# Tuning a nanobody against a HicA family toxin

The target is a type II toxin-antitoxin system HicA family toxin from the Terrabacteria group: MLRARDADRALVGKLGFEKTESHHHVYRLWLQGTLVARTFVSHGERGLSPYHIAQMARQMHLSAQEFTAAVRCPLTRQQYLELLQERIPNLEIGEE

The starting nanobody is: EVQLVESGGGLVQAGGSLRLSCVASGIILIPFKNAWYRQPPGNERDWVATIEDGSTEYADSVKGRFTVSRDNAKNTLYLQMNSLEPEDTATYYCWDEMAEIWGQGTLVTVSS

Predicted complex (target, then binder):
């Protein structure tokens, strides 16, 4: 089972997500002015259920297995960015 | 920087059709929840349709007449409106749940 604090650390510390507080912990990834990934964790949540992992993974354009890899170890920020470029149609980097 | 821009509104006779577009910039629409709302003159904003991850939902008043869809390559949300009635007259707004932003709206007027 993945812990919410480990996901938080991976999203913010490794993958470069911006964290804000509202009714939930909200995580957003901006790439050159475009909001490309967004996900949530409820306040006080300690462990991530398989359903929640699947939801977070989808919102980050990942499979559940890839999300788990990002939280636990081998999926790097660079690898994540490469997946985003593959999976988001016409993702524009550097558009002003 | 992050914005939704609606277009495609206009004047149409009852029984006619329109397709509304909502182009997103500075935000990627997939796979998040997007919706169309409408505000009839002098009334509150009412929910019309929602799309999330391929699933769609409609208000009872538009079921069977309106279709929401998304073109992921164009980062664009659509509302196809058929069999329009005068009661459909409203300003139509595009909504993105995750960014919590609205477009500026596009006016649809259905004449009898």
């Amino acid at each position: 089972m993945l812990r919410a604090r480990d996901a938080d650390r991976a999203l913010v510390g490794k993958l470069g997500f911006e964290k804000t507080e509202s009714h939930h912990h909200v995580y957003r990834l901006w790439l050159q002015g475009t909001l490309v990934a967004r996900t949530f964790v409820s306040h006080g949540e300690r462990g991530l259920s398989p359903y929640h992992i699947a939801q977070m993974a989808r919102q980050m354009h990942l499979s559940a297995q890839e999300f788990t890899a990002a939280v636990r170890c081998p999926l790097t920020r660079q690898q994540y960015l490469e997946l985003l470029q593959e999976r988001i149609p016409n993702l524009e980097i550097g558009e002003e | 920087e992050v914005q939704l821009v609606e277009s495609g509104g206009g004047l149409v006779q009852a029984g006619g059709s329109l397709r509304l577009s909502c182009v997103a910039s500075g935000i990627i629409l997939i796979p998040f929840k997007n919706a169309w709302y409408r505000q009839p003159p002098g009334n509150e904003r009412d929910w019309v349709a929602t799309i999330e991850d391929g699933s769609t939902e409609y208000a009872d008043s538009v079921k069977g007449r309106f279709t929401v869809s998304r073109d992921n390559a164009k980062n664009t949300l659509y509302l196809q409106m058929n069999s329009l009635e005068p009661e459909d007259t409203a300003t139509y707004y595009c909504w993105d749940e995750m960014a919590e932003i609205w477009g500026q709206g596009t006016l649809v007027t259905v004449s009898s």

The site centers on a target strand running from Thr34 to Phe40, with Arg58, Gln59, His61 and Ile88 nearby. The binder's CDR1 loop lies along this strand, and CDR3 reaches the target's Arg38 and Phe40. Numbering is sequential along each chain rather than following an antibody scheme.

Every structure here is a prediction, and every binding outcome is inferred from those structures, with nothing measured. Each candidate is compared with the parent sequence, the best design up to that point.

## 1. What does G26V/I30S do in CDR1?

Result: Predicted affinity falls, and the model cannot place the binder reliably. In the parent, Gly26 forms a backbone hydrogen bond with the target's Leu35, while Ile30 grazes target residues His61, Arg87 and Pro89. Either mutation could be responsible.

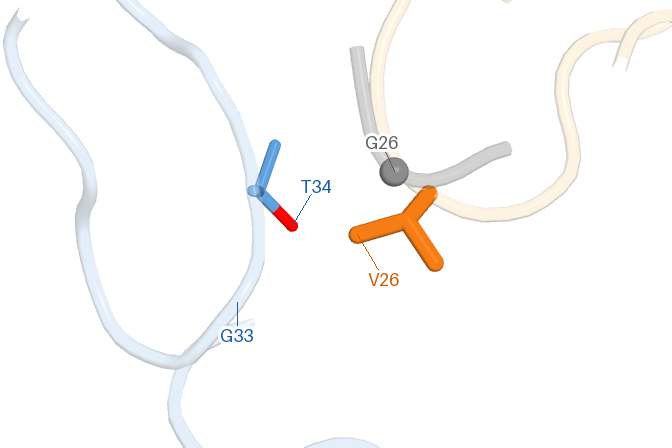
G26V overlaid on the parent's pose near Gly33 and Thr34, with the old side chain gray, the new one orange and target residues blue. These views use one predicted model apiece and draw its polar contacts as dashes; the description keeps to bonds found in a majority of the models.

## 2. How does G26K fare?

Result: The modelled interaction gets stronger, and this becomes the parent sequence. Lys26 keeps the backbone bond to the target's Leu35 and adds no contact, so the contacts leave the gain unexplained.

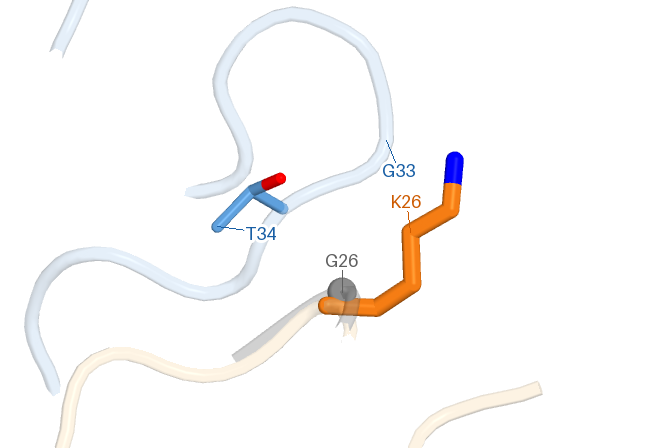
G26K beside the target's Gly33 and Thr34.

## 3. What happens with P31Q?

Result: Predicted affinity holds steady, so Pro31 stays. Like proline, glutamine rests against the target's Arg58 and bonds to it through the backbone. An added contact with the target's His61 brings no evident benefit.

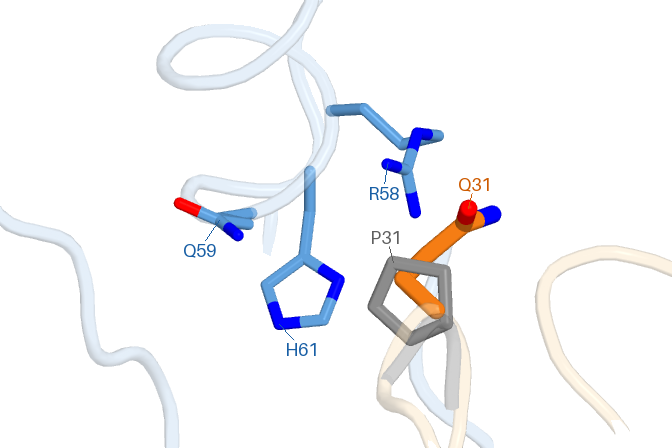
P31Q with target residues Arg58, Gln59 and His61.

## 4. Does the hydroxyl of F32Y matter?

Result: Predicted affinity rises sharply, and Tyr32 joins the parent sequence. Phe32 packs against the target's Arg38 and Gln59. Tyrosine keeps those contacts, adds the target's Ala37 and His61, and hydrogen bonds to His61 and the backbones of Arg38 and Gln59. The ring probably holds the hydroxyl just where these polar groups can use it.

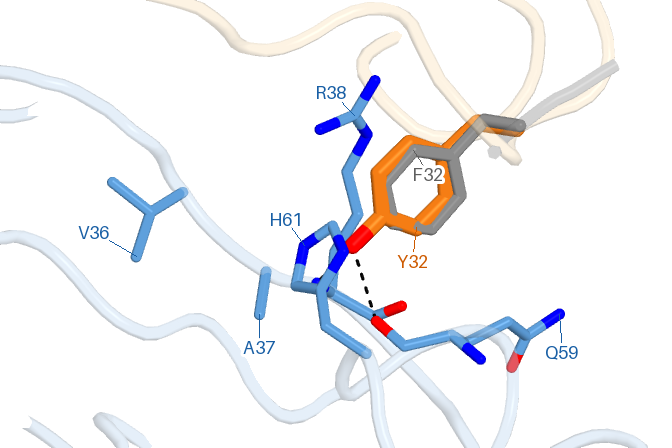
F32Y among the target's Ala37, Arg38, Gln59 and His61.

## 5. What about two methionines, I28M/Y32M?

Result: The modelled interface deteriorates badly, leaving no dependable pose. The parent's Ile28 nestles among target residues Thr34, Val36 and Ile88. Methionine is more flexible, and at position 32 it cannot replace the hydroxyl, but the two effects cannot be separated.

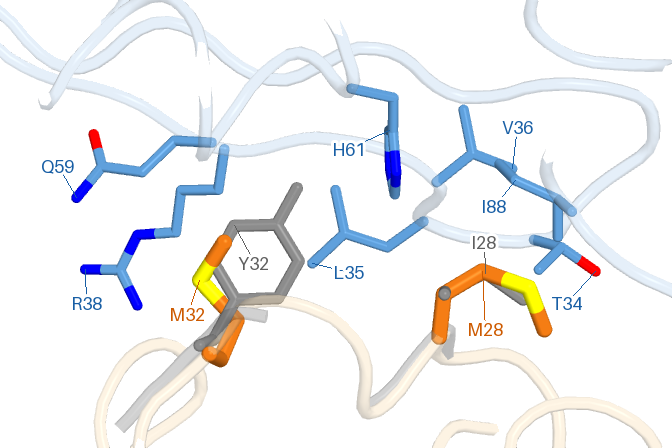
I28M/Y32M with the target's Thr34, Val36, Arg38, Gln59 and Ile88.

## 6. What does a ring do in I27F?

Result: The mutation is computed to be unfavorable. Ile27 touches the target's Leu35 and Arg38, whereas phenylalanine touches only Leu35. Arg38 also loses its bonds to the binder's Ile28 backbone and Asp96, pairing instead with the Met98 backbone and Glu100. That rearrangement appears to be a poor trade.

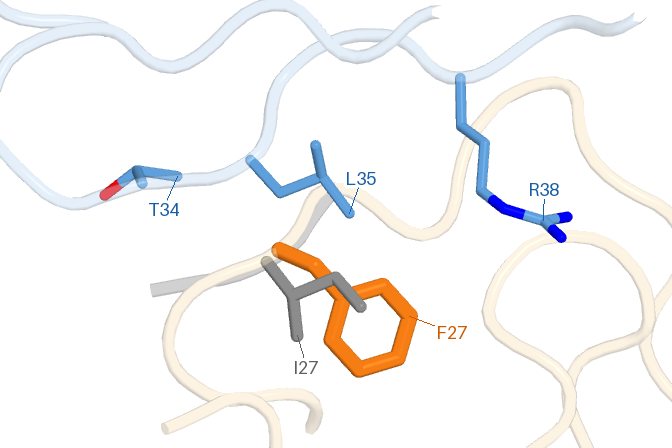
I27F near the target's Leu35 and Arg38.

## 7. How does the charge reversal D96K play out?

Result: Predicted affinity falls steeply, and no convincing complex emerges. The parent's Asp96, in CDR3, forms a salt bridge with the target's Arg38. Lysine likely turns that attraction into repulsion.

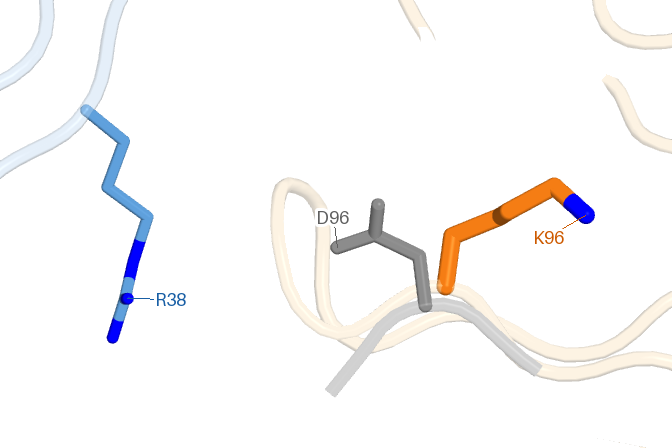
D96K and the target's Arg38.

## 8. What comes of P31G/A99R?

Result: The modelled interaction gets much weaker, and the pose is uncertain. In the parent, Pro31 leans on the target's Arg58, and Ala99 brushes the target's Leu35 and Arg38. Glycine may loosen CDR1, or arginine may repel Arg38.

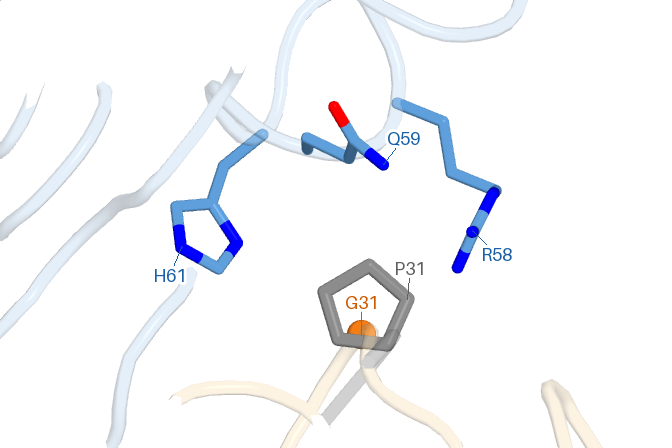
P31G near target residues Arg58, Gln59 and His61.

## 9. How do the polar side chains of I27S/Y32Q perform?

Result: The pair is computed to be strongly unfavorable, with no trustworthy pose. Serine offers little to replace Ile27's packing against the target's Leu35 and Arg38. Glutamine can hydrogen bond but lacks Tyr32's ring. Either loss, or both, could matter.

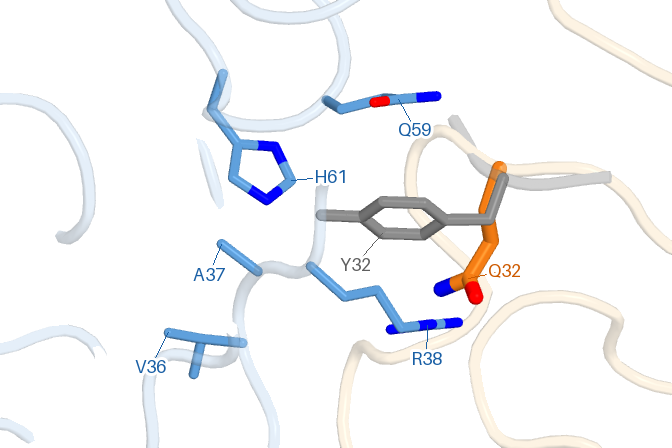
Y32Q overlaid on the parent's pose near the target's Arg38, Gln59 and His61.

## 10. What does Y32S do alone?

Result: Predicted affinity falls dramatically, and the binder finds no clear placement. Serine keeps a hydroxyl but is probably too short to reach Tyr32's partners, the target's Arg38, Gln59 and His61. With the phenylalanine comparison, this suggests that both ring and hydroxyl count.

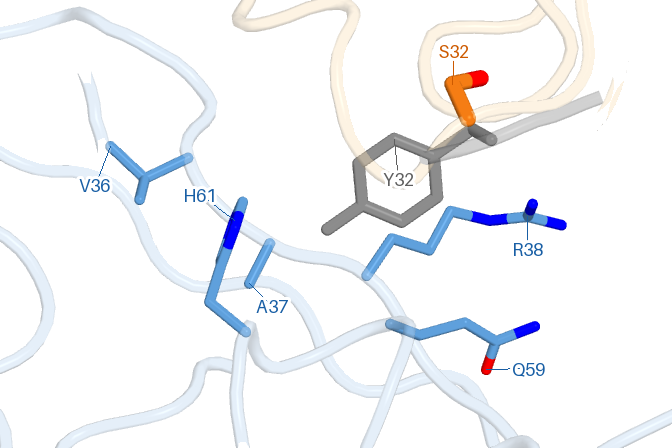
Y32S with the target's Ala37, Arg38, Gln59 and His61.

## 11. What is the effect of I28Y?

Result: The modelled interaction gets weaker. Tyrosine keeps Ile28's packing against target residues Thr34, Val36 and Ile88 and its backbone bonds to Leu35 and Arg38. It also reaches the target's Leu91, and the binder's Met98 gains a backbone bond to the target's Arg28. These contacts do not account for the decline.

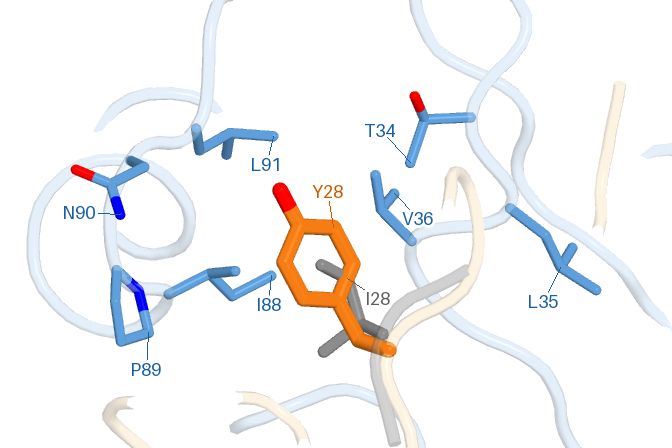
I28Y among the target's Thr34, Val36, Ile88 and Leu91.

## 12. And I28P at the same position?

Result: Predicted affinity falls. Proline still touches the target's Val36 and Ile88 but loses Thr34 and the backbone bond to Leu35, as expected for a residue without an amide hydrogen. New contacts from the binder's Lys26 to the target's Thr34, and from Met98 to the target's Arg28, apparently fail to compensate.

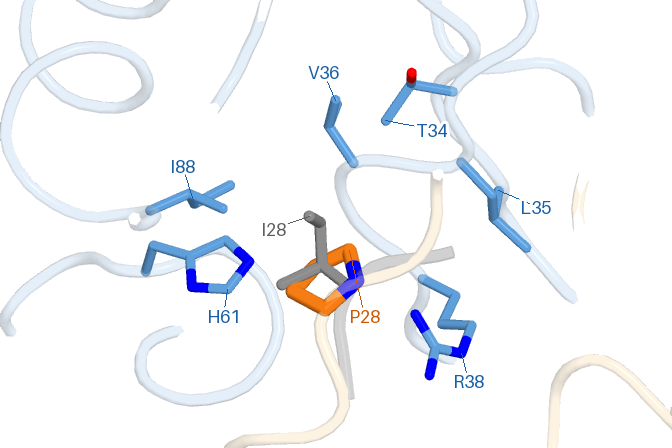
I28P with the target's Thr34, Leu35, Val36 and Ile88.

## 13. What does A99E change in CDR3?

Result: The modelled interface improves, and Glu99 is carried forward. Alanine only skims the target's Leu35 and Arg38. Glutamate packs against both and against the target's Arg28, forming salt bridges with the two arginines. A negative charge seems well matched to this positive patch.

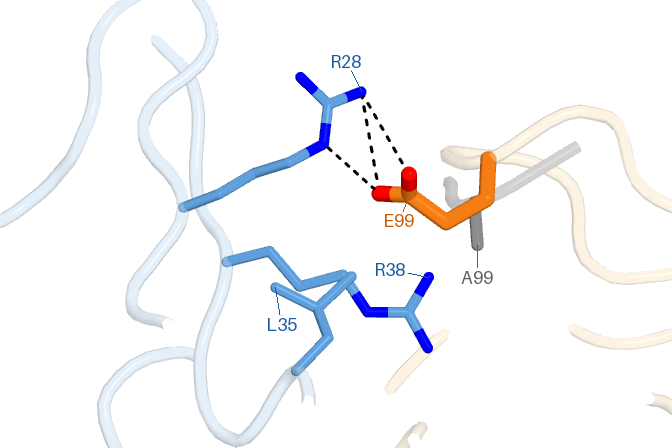
A99E with the target's Arg28, Leu35 and Arg38.

## 14. How does M98L/E99K compare?

Result: The modelled interaction weakens severely, without a reliable pose. Lysine gives up Glu99's salt bridges and probably repels the target's Arg28 and Arg38. Leucine might also disturb Met98's packing against the target's Arg38 and Phe40, so charge may not be the whole story.

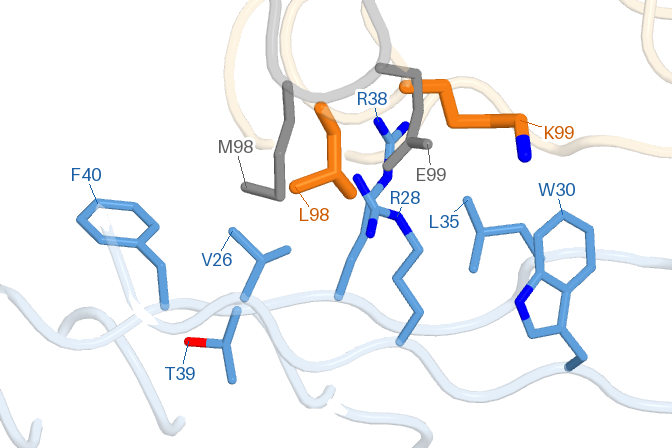
M98L/E99K overlaid on the parent's pose near the target's Arg28, Arg38 and Phe40.

## 15. Does P31N make a difference?

Result: Predicted affinity is essentially unchanged, and the parent sequence stays. Asparagine keeps proline's packing against the target's Arg58 and adds hydrogen bonds to Arg58 and His61. The binder's Glu52 gains a salt bridge to Arg58, while Glu99 loses its bridge to the target's Arg38. Gains and losses may cancel.

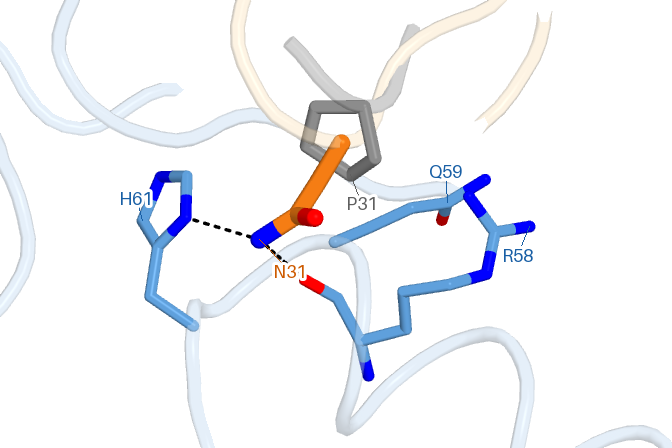
P31N beside the target's Arg58, Gln59 and His61.

## 16. What about two phenylalanines, I30F/M98F?

Result: Predicted affinity rises, and both mutations enter the parent sequence. Where Ile30 only grazes the target's His61, Phe30 packs against His61, Ile88 and Pro89. Phe98 extends methionine's contacts with the target's Arg38 and Phe40 to Val26 and Thr39, and the binder's Ala73 now meets Pro89.

The broader packing seems to outweigh the loss of Tyr32's hydrogen bond to His61, along with Glu99's bridge to Arg38 and its packing against Arg28. Neither mutation can be credited alone.

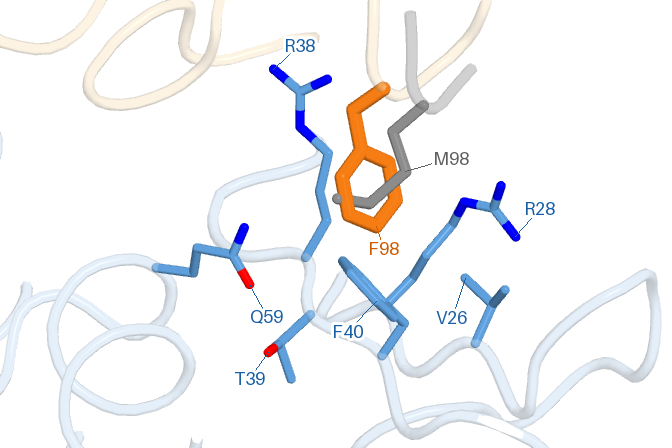
M98F among the target's Val26, Arg38, Thr39 and Phe40.

## 17. What follows from I28N?

Result: The modelled interface deteriorates sharply. Asparagine keeps the backbone bonds to the target's Leu35 and Arg38 but loses all packing against Thr34, Val36 and Ile88. The binder's Ala73 also leaves the target's Pro89, although Glu99 regains its bridge to Arg38. A small polar side chain probably suits this largely hydrophobic patch poorly.

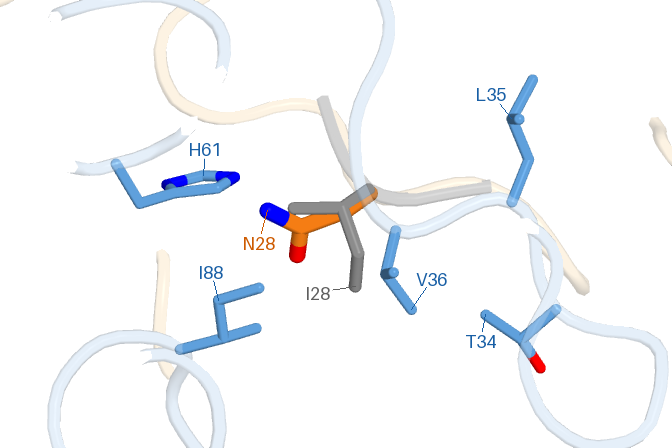
I28N with the target's Thr34, Val36 and Ile88.

## What this target wants from a binder

The best design is candidate 16, which carries G26K/I30F/F32Y/M98F/A99E. Its interface is confidently modelled, and its predicted affinity is far above that of the starting nanobody.

Its sequence is: EVQLVESGGGLVQAGGSLRLSCVASKIILFPYKNAWYRQPPGNERDWVATIEDGSTEYADSVKGRFTVSRDNAKNTLYLQMNSLEPEDTATYYCWDEFEEIWGQGTLVTVSS

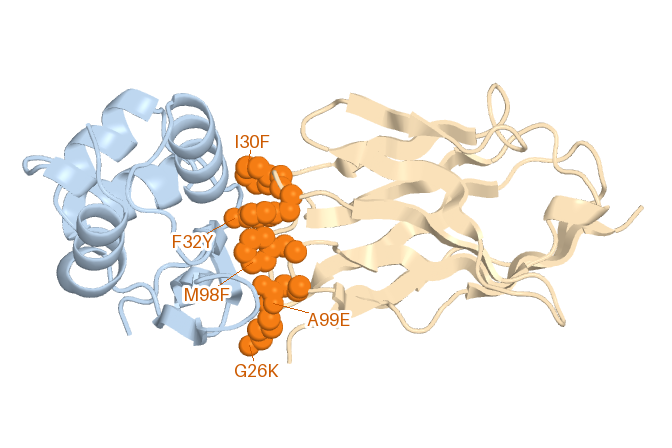
The final complex, with the target pale blue, the binder pale orange and side chains that differ from the start as orange spheres.

The predictions favor a CDR1 whose backbone pairs with the target's Leu35 at positions 26 and 28, with lysine preferred to glycine at 26. Isoleucine is favored at 27 and especially at 28, where it fits against the target's Thr34, Val36 and Ile88. Position 32 calls for tyrosine, whose ring packs against the target's Arg38 and Gln59 while its hydroxyl bonds to their backbones. Position 31 accepts proline, glutamine or asparagine about equally.

In CDR3, the models favor acidic residues at 96 and 99, facing the target's Arg38 and Arg28. Phenylalanines at 30 and 98, tested only together, broaden the packing on either side of the site.

The predictions argue against positive charge facing those arginines, against a ring at 27, and against replacing Ile28 or Tyr32, whether with something polar, flexible or differently sized.